Scientist: The target is esterase HI_1161 from Actinomyces, possibly just one domain of it.

Its sequence: MSDENTPTSQSADLPVAFPAFAARPFPDPRPAGSAVSATSALGTAGLEDSERGTLMATLRMEVIERSAERTVVRMPVDGARQVVGILHGGASAALIETAASVAARQAGPEGTVPVGAELHVSHLRPAHRGWVTAVATPTHRGRRTAVYEVRVSSEDGEPVAVGSLRSLYTPLDAQDALDSQEPPAPHRG

The starting minibinder, 67 residues long: SDMHLTAEAFTDSDGRVTARVTDLDTGIVRNVDRARLEIEDGKLILYAIVYDDNARPYDVRTERDLN

Where does the binder sit?

Colleague: Along target residues P15 to F26. Its first and last strands pair with that stretch through backbone hydrogen bonds, while its side chains cover target F18, F21 and F26. All structures and binding effects here are computed predictions, not measurements.

Scientist: Taking the start as the reference, what does the binder mutation P57A do?

Colleague: P57 rests on target F26 and shares a backbone hydrogen bond with it. Predicted binding is essentially unchanged. The pose shifts, but alanine keeps both contacts and reaches target P159, so the ring seems dispensable in this design. Only improvements are carried forward, so the reference stays.

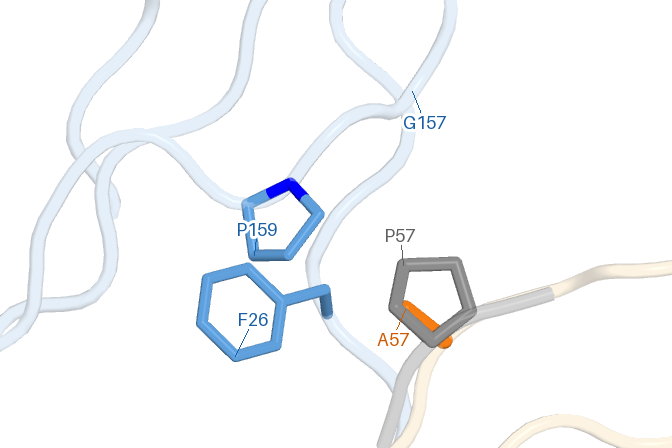
Binder P57A, with the old side chain gray, the new one orange, and target F26, G157 and P159 blue. The close-ups each come from a single predicted structure, whose polar contacts are dashed; some don't hold up in repeat predictions, and the text doesn't count them.

Scientist: What about T62W?

Colleague: T62, in the last strand, lies against target F18 and F21. Predicted binding is far weaker. No reliable pose emerges, so the new contacts are unknown, but tryptophan may be too bulky for that space.

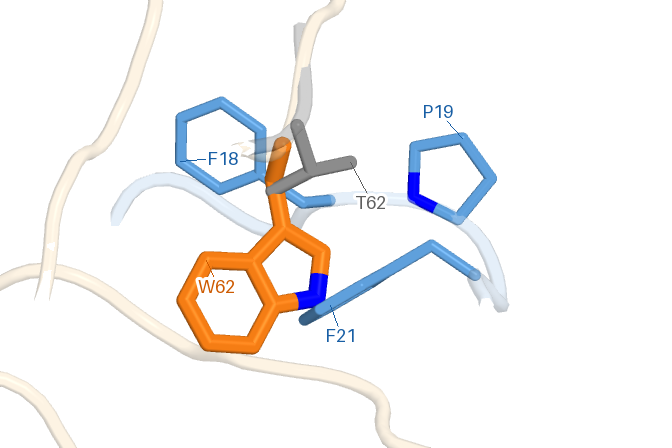
T62W laid onto the earlier pose, beside target F18, P19 and F21.

Scientist: And A55G?

Colleague: A55, at the start of that strand, has no consistent target contact. Predicted affinity is about the same. Glycine has none either, so the methyl group probably matters little in this pose.

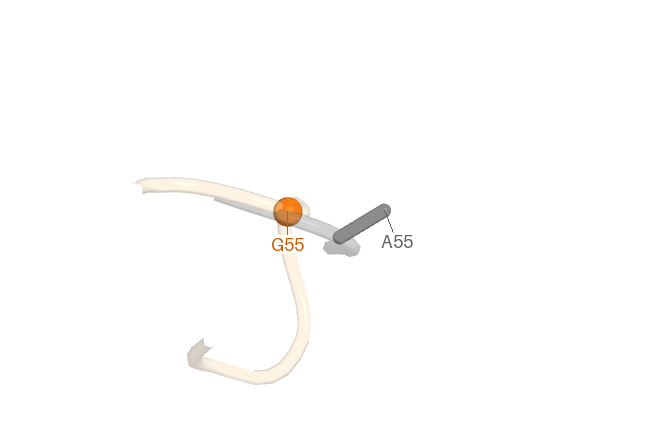
A55G, with no target residue near enough to draw.

Scientist: How does E8D fare?

Colleague: E8, in the first strand, grazes target P15, V16 and A17. The modelled interaction holds steady. Aspartate settles against P15 in a shifted pose, while binder R56 leaves target P25. The gain and loss may cancel.

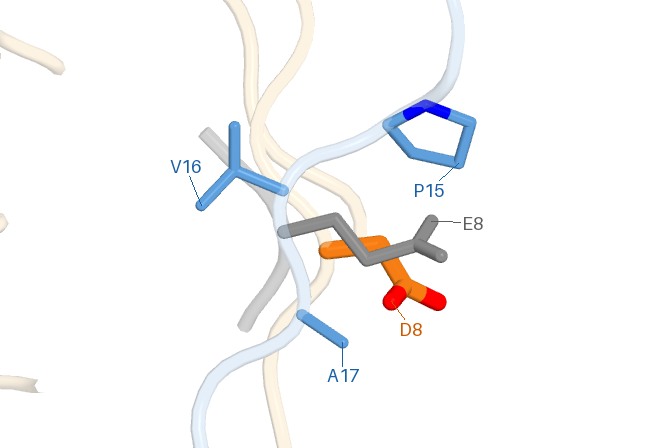
E8D beside target P15, V16 and A17.

Scientist: What happens with P57M?

Colleague: This replaces the proline lying on target F26, and predicted binding hardly changes. The pose shifts, with methionine keeping the F26 contacts and reaching target E62 and R74. Those charged neighbours probably offer a nonpolar side chain little.

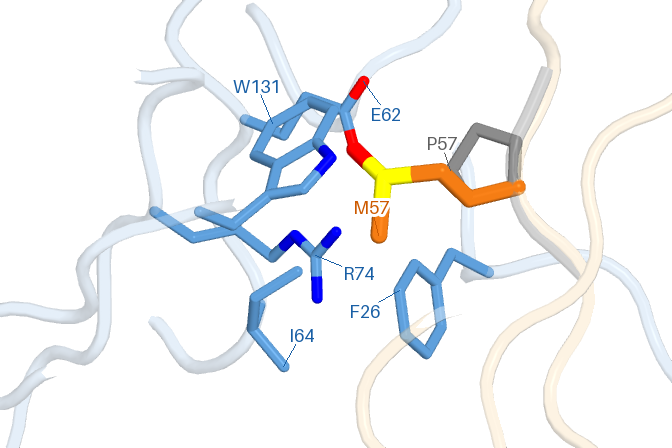
P57M near target F26, E62 and R74, with the old binder laid onto the new pose.

Scientist: And R64L?

Colleague: Binder R64 touches target V16 and F18 and hydrogen-bonds to the backbone of A17. Predicted affinity stays level. In a shifted pose, leucine retains only F18, where its hydrophobic contact may offset the lost bond.

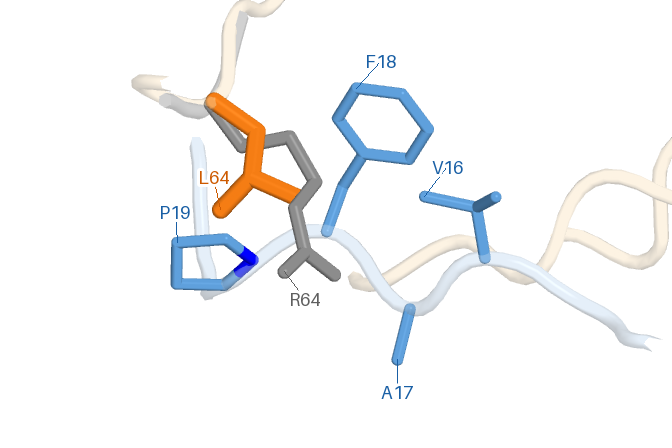
R64L near target V16, A17 and F18, with the old binder laid onto the new pose.

Scientist: What comes of R34S?

Colleague: R34 sits in a binder loop with no stable target partner. Predicted binding is about the same. Serine only brushes target L124, apparently too lightly to matter.

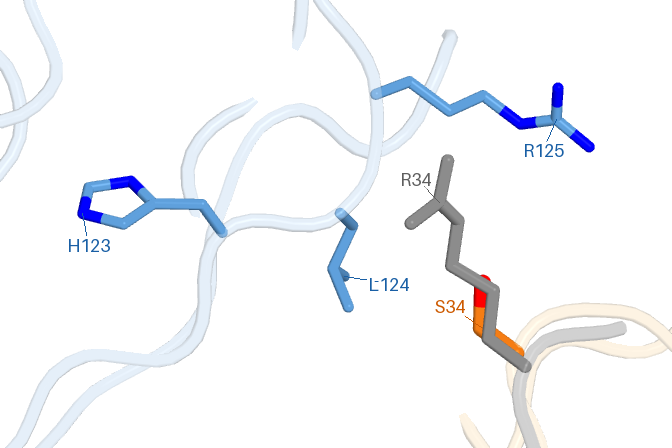
R34S beside target H123, L124 and R125.

Scientist: What about D33N?

Colleague: D33, in the same loop, also lacks a stable partner. Predicted binding is far stronger, and this becomes the reference. The pose shifts, and N33 hydrogen-bonds to the backbone of target G46 and V63, while lying against I64 and pairing backbones with it. Binder R30 gains a salt bridge to target E65, though it also nears the like-charged R70. Asparagine's amide can donate hydrogen bonds to backbone carbonyls, which aspartate cannot, and this likely anchors the loop.

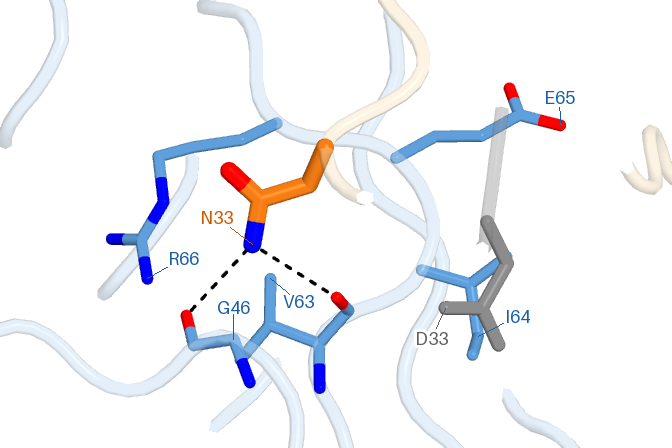
D33N near target G46, V63 and I64, with the old binder laid onto the new pose.

Scientist: What does A55G do on this reference?

Colleague: A55 now presses against target T133. The mutation is predicted to strengthen binding, so it joins D33N in the reference. Glycine just skims target T133, S153 and S154. Removing the methyl may ease a tight fit, which would explain why it made no difference when this position was away from the target.

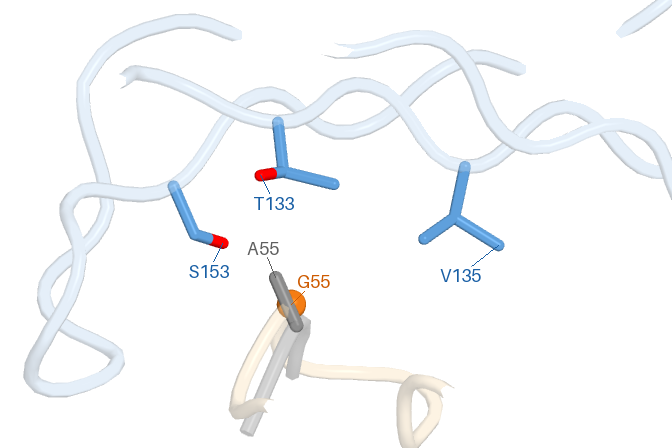
A55G beside target T133, V135 and S153.

Scientist: And Y47W?

Colleague: Y47, in the fifth strand, makes no lasting target contact. Predicted binding is roughly unchanged. Tryptophan grazes target L42, and binder R36 gains a hydrogen bond to the backbone of target A41, but these additions seem peripheral.

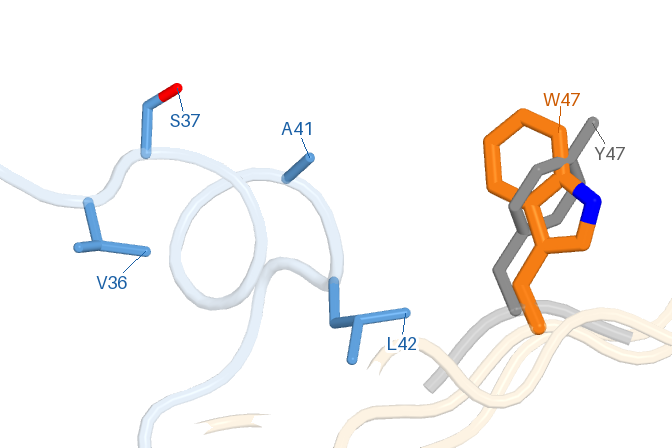
Y47W beside target V36, S37, A41 and L42.

Scientist: How does P57A fare on this reference?

Colleague: P57 still lies on target F26, with their backbones hydrogen-bonded. Predicted affinity is far lower. Alanine keeps both contacts, so nothing local explains it. Elsewhere, binder R30 loses its salt bridge, and binder N31 and N33 lose contact with target S67 and R66 respectively, although binder D2 and R34 gain contacts. Proline's rigidity may matter once the binder must align with two patches at once.

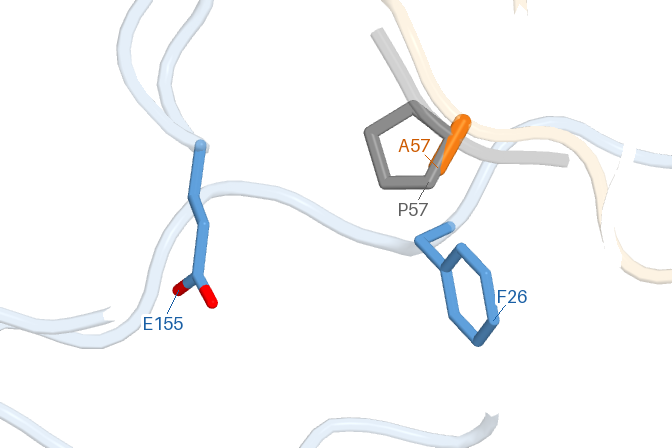
P57A beside target F26 and E155.

Scientist: What about N33S?

Colleague: N33 bonds to the backbone of target G46, V63 and I64, and touches R66. The modelled interaction gets much weaker. The pose shifts, serine merely grazes target E62, and binder R30 parts from target E65. Serine can donate a hydrogen bond, but is probably too short to bridge the groups the amide reaches.

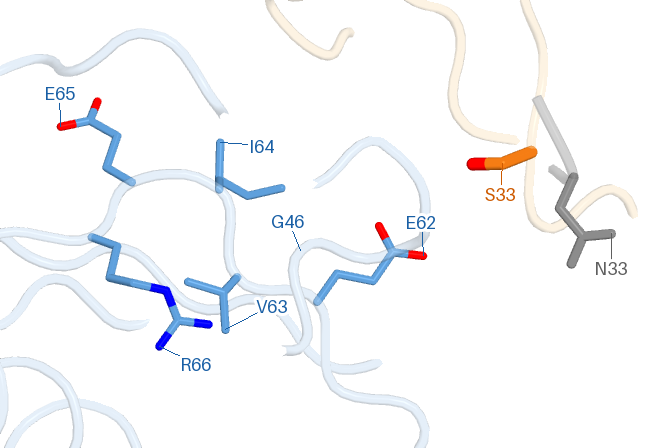
N33S beside target G46, E62, V63 and I64.

Scientist: And G55W?

Colleague: G55 lightly touches target T133, S153 and S154. Predicted binding is sharply reduced. Tryptophan lies against target V72, T133 and V135, but binder Y51 loses its hydrogen bonds with target E65 and R70, and binder R30 no longer rests against R70. The large ring probably crowds its neighbours, consistent with glycine outperforming alanine here.

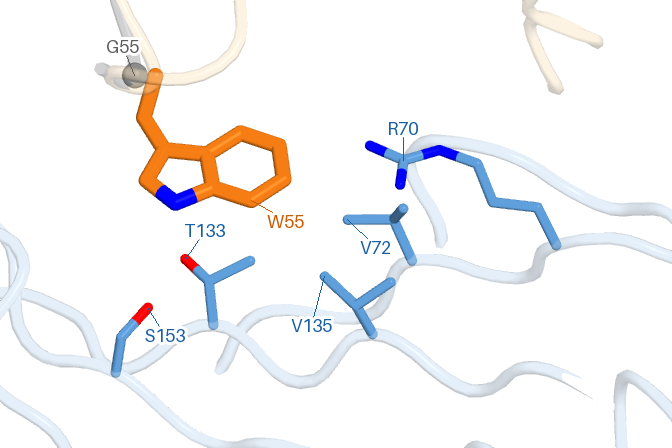
G55W near target V72, T133 and V135, with the old binder laid onto the new pose.

Scientist: What does the A9S trial show?

Colleague: A9 pairs its backbone with target V16. Predicted affinity barely moves. Serine keeps that hydrogen bond, presumably because it needs no particular side chain.

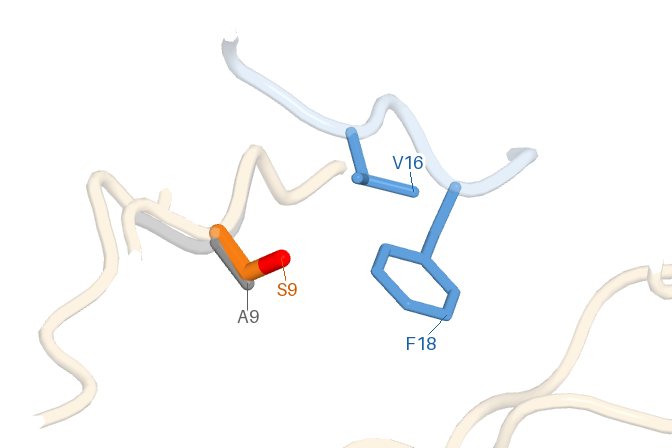
A9S beside target V16 and F18.

Scientist: And T18I?

Colleague: Binder T18, in the second strand, has no consistent target contact. The mutation is predicted to weaken binding. Isoleucine has none either. Binder R16 ends up near another arginine and N33 gains contact with target G46, but the contacts do not clearly explain the loss.

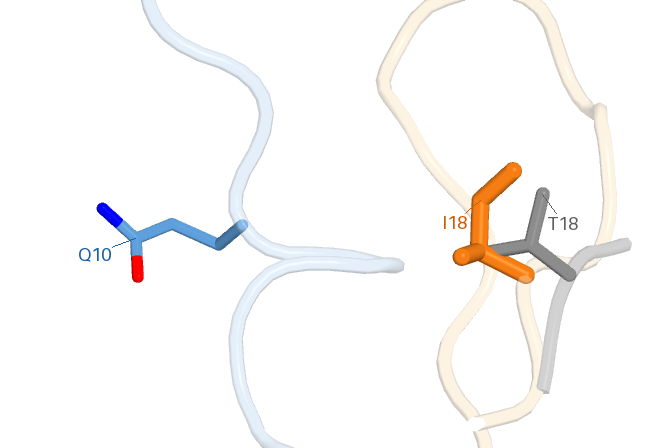
T18I near target Q10.

Scientist: Which design is best overall?

Colleague: The one carrying D33N and A55G, with a confidently modelled interface and far stronger predicted binding than the start.

Its sequence: SDMHLTAEAFTDSDGRVTARVTDLDTGIVRNVNRARLEIEDGKLILYAIVYDDNGRPYDVRTERDLN

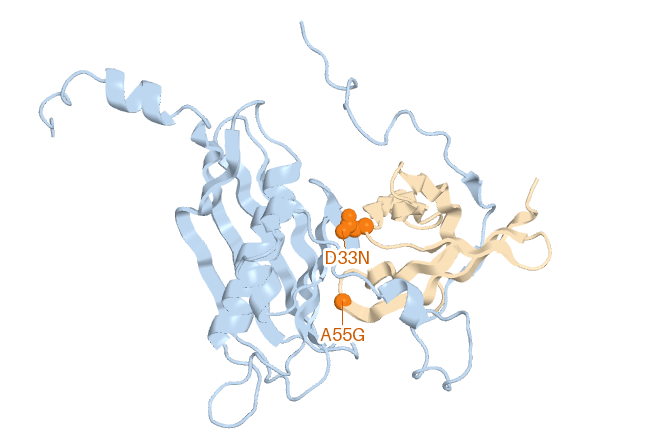
The final complex, with the target pale blue, the binder pale orange, and D33N and A55G as orange spheres.

Scientist: So what does this target want from a binder?

Colleague: The predictions favor gripping two patches. Along target P15 to F26, binder M3, L5, A7, A9, P57 and D59 supply backbone hydrogen bonds. Hydrophobic side chains cover the target's phenylalanines: L37, L44 and L46 on F18, L5 and V60 on F21, and I49 on F26.

Around target G46 and E62 to R70, they favor an amide at binder position 33 that reaches the target backbone. Binder Y51 adds an aromatic surface, while binder R30, R34 and D53 form salt bridges with target E65, E62 and R70 respectively, though no trial isolates those bridges.

With both patches engaged, the predictions favor glycine at binder position 55, proline at 57 and threonine over isoleucine at 18. They argue against aspartate or serine at 33, tryptophan at 55 or 62, and assuming that a mutation neutral in one pose stays neutral in another.